# Substitutions in a minibinder against a Paraburkholderia phosphatase

The target was a low molecular weight protein-tyrosine-phosphatase from Paraburkholderia.

Target sequence: MSTSVLVLCDGNLCRSPMAAGILAHRLPELSVASAGIGAVVGHRADPLARELLIERGIDIDGHIARQVTLSMVTDATVIFVMTDVQKRFFESRYPFSTGRVFRLGHHRGIDVIDPYRKDRSVFEHVLSTIDTALDDWYVALREMNATVM

Starting binder sequence: MSSREVAEYLEAIVREARKRLPPDMGISLNIIPYELSRGRPRIIYGIALVGRRGRIWSIFLDEEEVLRDPEEARRAIEKFVDGFLAAEEAEARR

In silico complex, binder last:
Amino acid sequence: MSTSVLVLCDGNLCRSPMAAGILAHRLPELSVASAGIGAVVGHRADPLARELLIERGIDIDGHIARQVTLSMVTDATVIFVMTDVQKRFFESRYPFSTGRVFRLGHHRGIDVIDPYRKDRSVFEHVLSTIDTALDDWYVALREMNATVM
Amino acid sequence: MSSREVAEYLEAIVREARKRLPPDMGISLNIIPYELSRGRPRIIYGIALVGRRGRIWSIFLDEEEVLRDPEEARRAIEKFVDGFLAAEEAEARR
Repeated sequence: MSTSVLVLCDGNLCRSPMAAGILAHRLPELSVASAGIGAVVGHRADPLARELLIERGIDIDGHIARQVTLSMVTDATVIFVMTDVQKRFFESRYPFSTGRVFRLGHHRGIDVIDPYRKDRSVFEHVLSTIDTALDDWYVALREMNATVM
Repeated sequence: MSSREVAEYLEAIVREARKRLPPDMGISLNIIPYELSRGRPRIIYGIALVGRRGRIWSIFLDEEEVLRDPEEARRAIEKFVDGFLAAEEAEARR
């Protein structure tokens, strides 16, 4: 048994596959999955997302977009979303998830903007935001996972 | 309230929550110091619940959030435990 992290964005093409890929790479002891609130089901991650991550040695080519389900929400240890609006929406739809849902940039009060259909420079900015946000979570996730193992 | 007093406050809440759990479920409190990019140290408190079939839920509370409103922190933890027990009961009936 291990800490399971569910990373959400809207389409599950850009932000959540990148964040999940980075998180799983840095903390391979975690069970990390991603899904979309309004997923483009069955599609691969955005080509720019895949390019940027492979430049870091992180391969998300196997990612297939999927819609978040009630069972995913119930089974996840902690849930990350990209924006404050998404957090409030998600907690309204799944009230029992309150307390387990965090904006990825929670500690800095920032959102991760949607780079869909934007150029590489926007994706690079988004990726940098994801890096900064995740840096604030690694210790907490590692320590919590060690406790439950 | 000092950092020691925040930890003791949360430990008491977790101890009370432990009484609500069957013997085969677990609850734990972790005290996690870390540093933001600005170099200012912060403490995060992680509370994990572990169910019979390996379900794990975690809530994370920043020390500043607890200091700002200790009663809200207590209610958040109690609601978190309530939701977990409801989820475990629902699964047991399936």

All structures and binding outcomes described here were predicted computationally, not measured.

## Trp57 to Phe

Changing binder Trp57 to Phe yielded a mutant predicted to grip the target far less firmly than the starting design. On the binder's third strand, Trp57 had rested against target Phe96 and Arg100 and hydrogen-bonded to the backbone of target Thr74. The mutant could not be placed reliably. Phenylalanine has a smaller ring and lacks the indole NH donor, and either difference may have mattered.

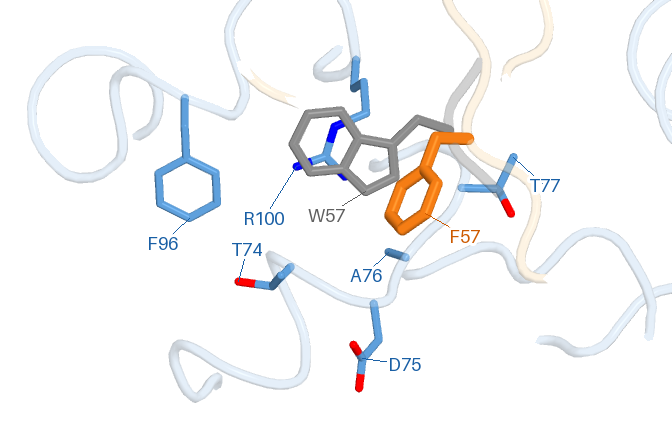
Trp57 to Phe overlaid on the earlier pose, with the old side chain gray, the new one orange, and target residues including Thr74, Phe96 and Arg100 blue. Here and below, any dashes link polar atoms that lie close in one sampled model; only those that persist from model to model count as bonds in the text.

## Arg55 to Glu and Trp57 to Tyr

For Arg55 to Glu with Trp57 to Tyr, the predicted verdict was a large loss. Binder Arg55, also on the third strand, had formed a salt bridge with target Asp75 and a hydrogen bond to the target's Thr74 backbone. No dependable complex emerged. Glutamate could repel that aspartate, and tyrosine might not reproduce the indole's geometry, but the effects were not separated.

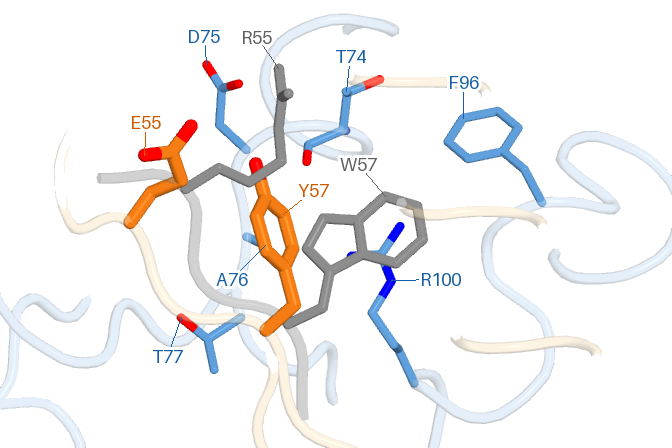
Arg55 to Glu and Trp57 to Tyr overlaid on the earlier pose, near target Thr74, Asp75 and Phe96.

## Gly54 to Ala

The takeaway for Gly54 to Ala was that predicted binding held about steady. The added methyl group turned a glancing contact between the third strand and target Met1 into a fuller one, while binder Phe60 lost touch with target Leu141. The starting design was retained.

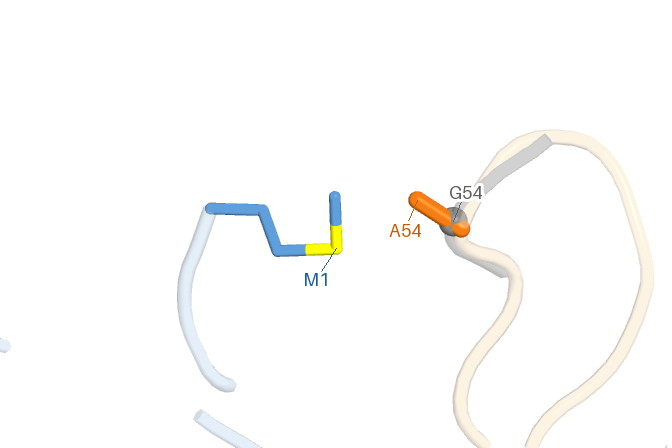
Gly54 to Ala beside target Met1.

## Val50 to Ile and Ile56 to Leu

Val50 to Ile with Ile56 to Leu gave a binder expected to hold on about as firmly as the starting design. Position 50, on the second strand, traded target Val148 for Met1. Binder Leu56 kept the contacts with target Met1, Thr77 and Val148, including its backbone hydrogen bond to Thr77. These conservative hydrophobic substitutions seemed tolerated together, but neither was carried forward.

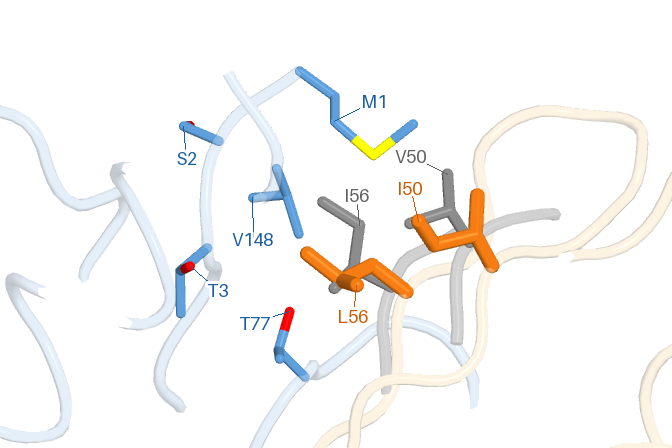
Val50 to Ile and Ile56 to Leu near target Met1, Thr77 and Val148.

## Gly83 to Asp

The computed verdict on Gly83 to Asp was a gain. Glycine, in the binder's third helix, had made no lasting target contact. Aspartate lay against target Phe96, and binder Lys79 gained a hydrogen bond to the backbone of target Pro95. Sitting about one helical turn from that lysine, the carboxylate may have helped orient it. This mutant became the best design so far.

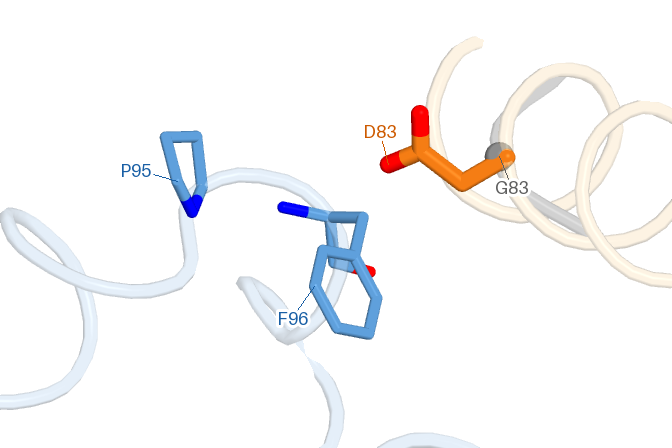
Gly83 to Asp beside target Pro95 and Phe96.

## Ile47 to Gly and Phe60 to Leu

With Ile47 to Gly and Phe60 to Leu, modelled binding deteriorated sharply from the Asp83 design, and no convincing placement remained. Binder Phe60 had reached from the third strand into a hydrophobic patch of target Val78, Phe102, Trp137, Ala140, Leu141 and Met144, which leucine may have underfilled. Binder Ile47 had no stable target contact, but glycine there could have destabilized the second strand.

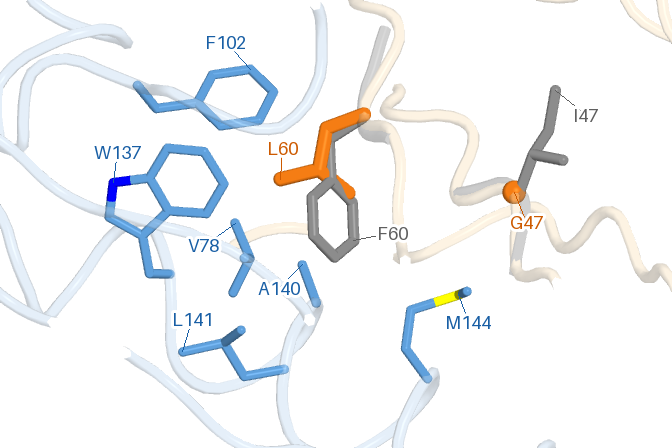
Ile47 to Gly and Phe60 to Leu overlaid on the earlier pose, with target Phe102, Trp137 and Met144.

## Asp83 to Tyr

Asp83 to Tyr produced a binder predicted to grip less firmly than the best design so far. The ring touched target Pro95 as well as Phe96, but binder Lys79 lost its hydrogen bond, and binder Trp57 no longer pressed against target Thr74. The extra surface apparently did not repay those losses.

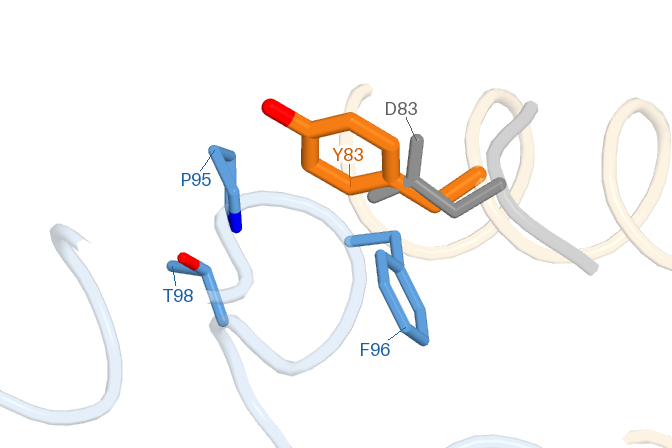
Asp83 to Tyr near target Pro95, Phe96 and Thr98.

## Arg38 to Glu and Asp83 to Met

Arg38 to Glu with Asp83 to Met came out as a large predicted loss. Binder Arg38, in a loop, had only grazed target Arg108, while Asp83 had met target Phe96. Losing the aspartate may have contributed, but without a trustworthy complex the contacts could not explain the size of the drop.

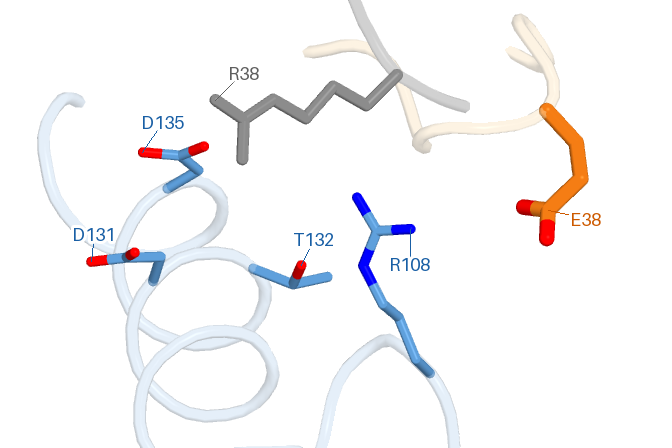
Arg38 to Glu overlaid on the earlier pose, near target Arg108, Asp131 and Asp135.

## Arg42 to Lys

The takeaway for Arg42 to Lys was that predicted binding deteriorated greatly. On the binder's second strand, Arg42 had hydrogen-bonded to the backbone of target His107, whereas the mutant's position on the target was uncertain. Lysine preserves the charge, so arginine's reach or its flat, hydrogen-bonding guanidinium group probably mattered.

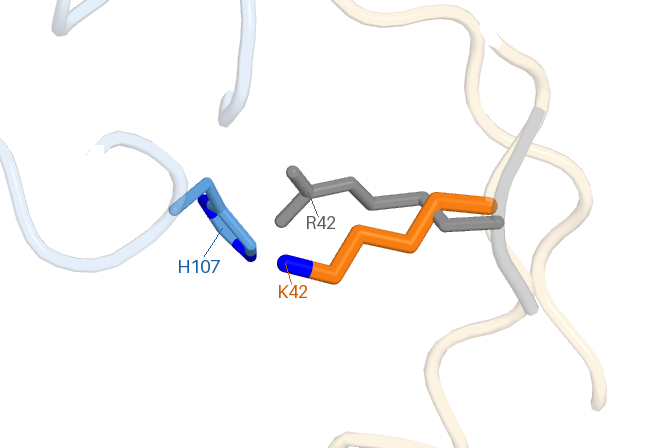
Arg42 to Lys overlaid on the earlier pose, beside target His107.

## Gly46 to Val and Trp57 to Asp

Gly46 to Val with Trp57 to Asp yielded a far weaker predicted grip than the best design so far, with no reliable bound arrangement. Aspartate put a small charged group where the indole had covered target Thr74, Phe96 and Arg100. Binder Gly46 had no persistent target contact, though valine might have crowded the fold around the second strand.

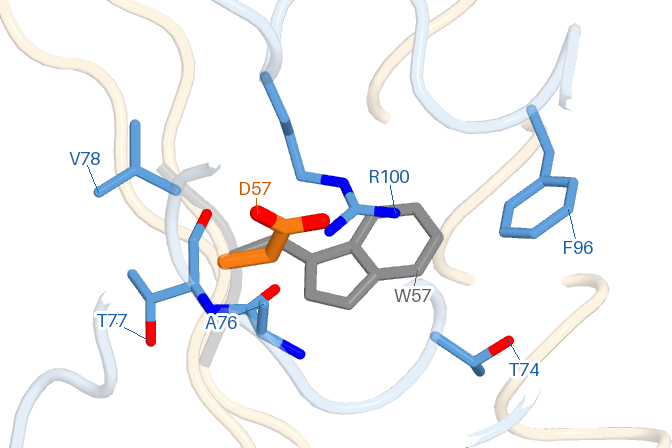
Trp57 to Asp overlaid on the earlier pose, near target Thr74, Phe96 and Arg100.

## Ile56 to Leu and Glu65 to His

For Ile56 to Leu with Glu65 to His, the computed verdict was a heavy loss, and the complex was left unresolved. Binder Ile56 had contacted target Met1, Ser2, Thr77 and Val148, and Glu65, in the second helix, had hydrogen-bonded to target His106. Because Leu56 had been tolerated alongside Ile50, losing the glutamate seemed the likelier cause.

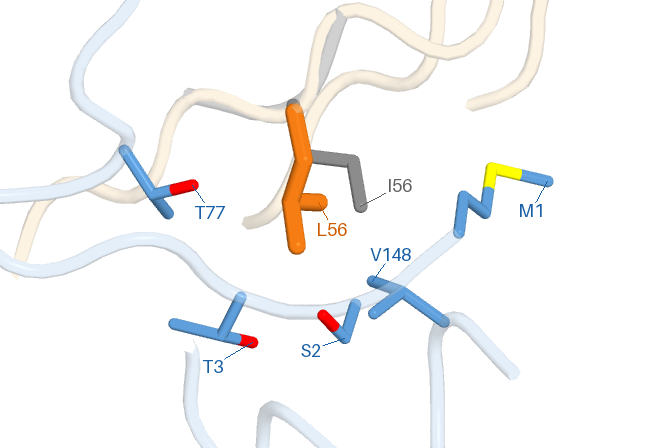
Ile56 to Leu overlaid on the earlier pose, near target Met1, Thr77 and Val148.

## Ser58 to Ile

With Ser58 to Ile, predicted binding improved. This third-strand position kept its backbone-to-backbone hydrogen bond with target Thr77, while its packing spread from target Met144 to Thr77 and Val78 as well. Binder Ile32 also reached target Met144, although binder Trp57 stopped leaning on target Thr74. Isoleucine favors strands and plausibly suited these largely nonpolar surroundings better than serine. It joined Asp83 in the best design so far.

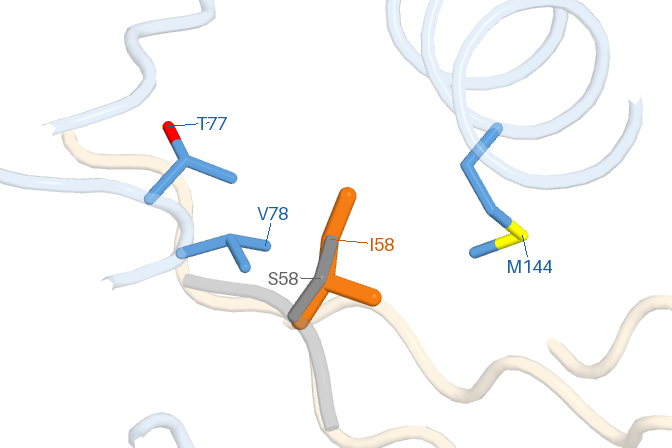
Ser58 to Ile among target Thr77, Val78 and Met144.

## Phe60 to Val

Phe60 to Val gave a binder expected to hold far less firmly than the Ile58 design. The ring had nestled among target Phe102, Trp137, Ala140, Leu141 and Met144, and without it no credible pose was found. This single substitution suggested that the patch needed bulk or aromatic shape as well as hydrophobicity.

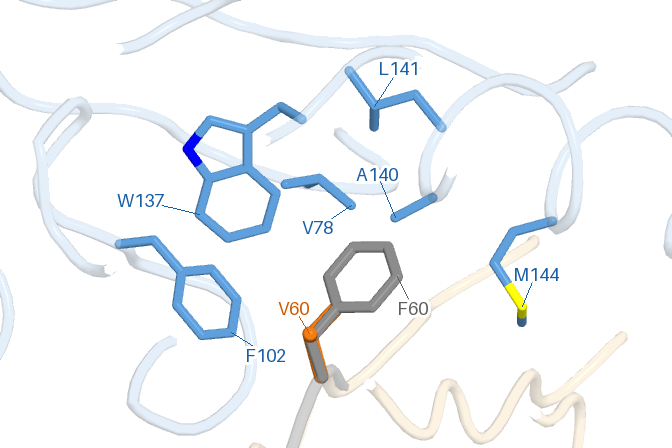
Phe60 to Val overlaid on the earlier pose, among target Phe102, Trp137 and Met144.

## Arg55 to Glu and Phe80 to Gly

The predicted verdict on Arg55 to Glu with Phe80 to Gly was a large loss, with no well-defined complex. One substitution reversed the charge facing target Asp75. The other removed a ring lying against target Arg100 and put a flexible glycine into the third helix. Either could have been responsible.

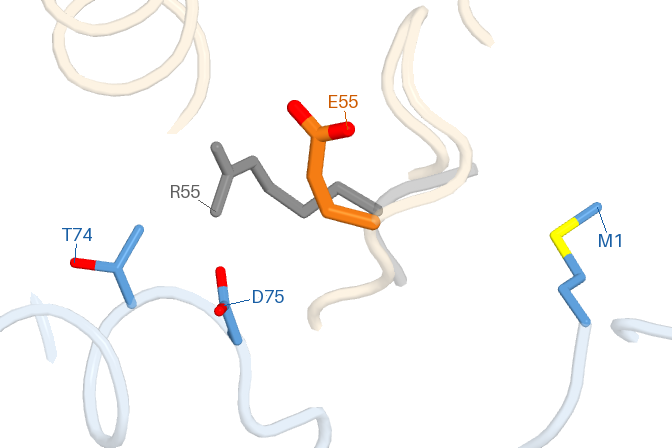
Arg55 to Glu near target Met1, Thr74 and Asp75.

## Ile56 to Leu and Asp83 to Glu

With Ile56 to Leu and Asp83 to Glu, modelled binding deteriorated. Leu56 exchanged target Ser2 for Met1 and Thr3, binder Val50 reached target Met1, and binder Ile32 lost target Val139. Glu83 still touched target Phe96, but binder Lys79 lost its hydrogen bond. Side-chain length at position 83 may therefore have mattered, although the paired substitution left this uncertain.

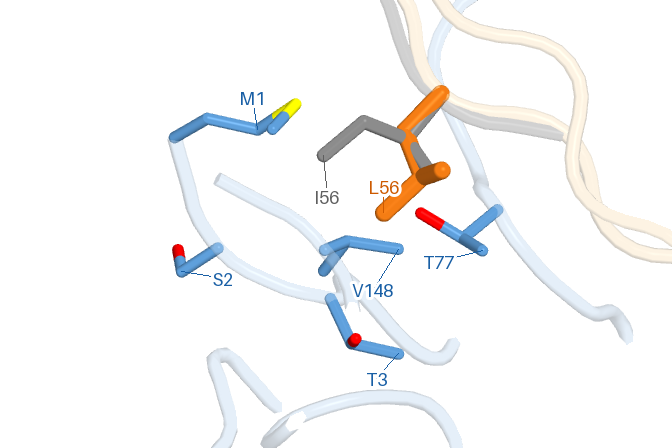
Ile56 to Leu near target Met1, Ser2, Thr3 and Thr77.

## Asp83 to Arg

Asp83 to Arg yielded a looser predicted grip than the best design so far. Arginine kept the contact with target Phe96, yet the bond from binder Lys79 to target Pro95 disappeared, as it had with tyrosine and glutamate. Aspartate's advantage thus seemed to lie in supporting that neighboring bond.

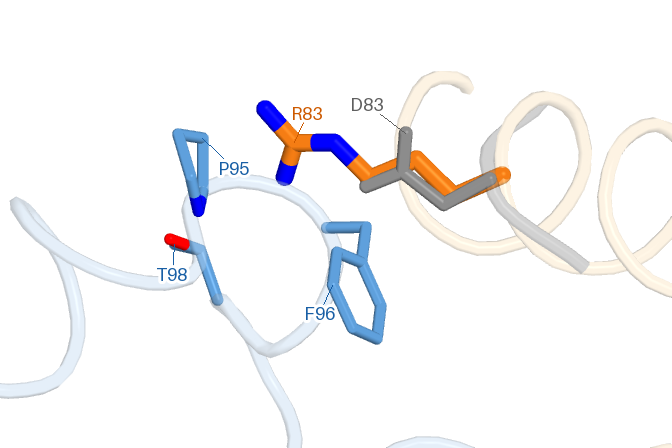
Asp83 to Arg near target Pro95, Phe96 and Thr98.

## Tyr34 to Val and Arg38 to Ser

For Tyr34 to Val with Arg38 to Ser, the computed verdict was a gain. On the first strand, Tyr34 had touched and hydrogen-bonded to target His107 and Asp136. Valine instead met target Val139, which binder Ile32 relinquished. Ser38 only brushed target Arg108, where arginine had held no steady contact in the preceding design, but binder Ser37 gained hydrogen bonds to target Arg108 and Asp136. The smaller side chains may have let the loop settle closer. Neither could be credited alone, and both were kept.

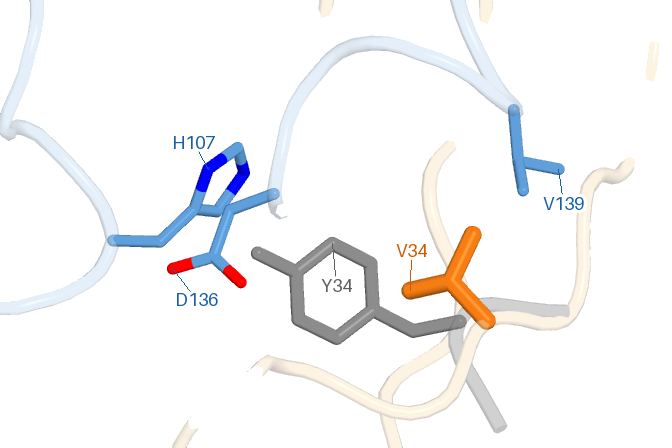
Tyr34 to Val near target His107, Asp136 and Val139.

## The design with Val34, Ser38, Ile58 and Asp83

The best design overall combined Gly83 to Asp, Ser58 to Ile, Tyr34 to Val and Arg38 to Ser. It fared far better than the start in the predictions, with a confidently modelled interface.

Final binder sequence: MSSREVAEYLEAIVREARKRLPPDMGISLNIIPVELSSGRPRIIYGIALVGRRGRIWIIFLDEEEVLRDPEEARRAIEKFVDDFLAAEEAEARR

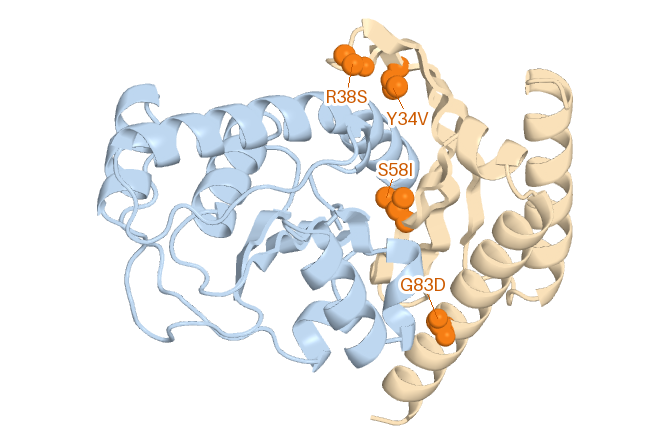
The final complex, with the target pale blue, the binder pale orange, and side chains that differ from the start as orange spheres.

## What this target wants from a binder

The predictions favored a binder strand hydrogen-bonded through its backbone to target Thr77. Along it, they favored Arg55 opposite target Asp75, an aliphatic residue at 56, tryptophan at 57, isoleucine at 58, and phenylalanine at 60 against target Phe102, Trp137 and Met144.

Around that strand, the preferred design kept binder Arg42, Glu65 and Phe80, and had a short acidic Asp83 near Lys79. It paired the smaller Val34 and Ser38, with Ser37 bonding to target Arg108 and Asp136.

Single substitutions argued against shrinking binder Trp57 or Phe60, replacing Arg42 with lysine, or putting tyrosine or arginine at 83. The predictions also disfavored charge reversal at 38 or 55, histidine at 65, valine at 46, and glycine at 47 or 80, though that evidence came only from double mutants.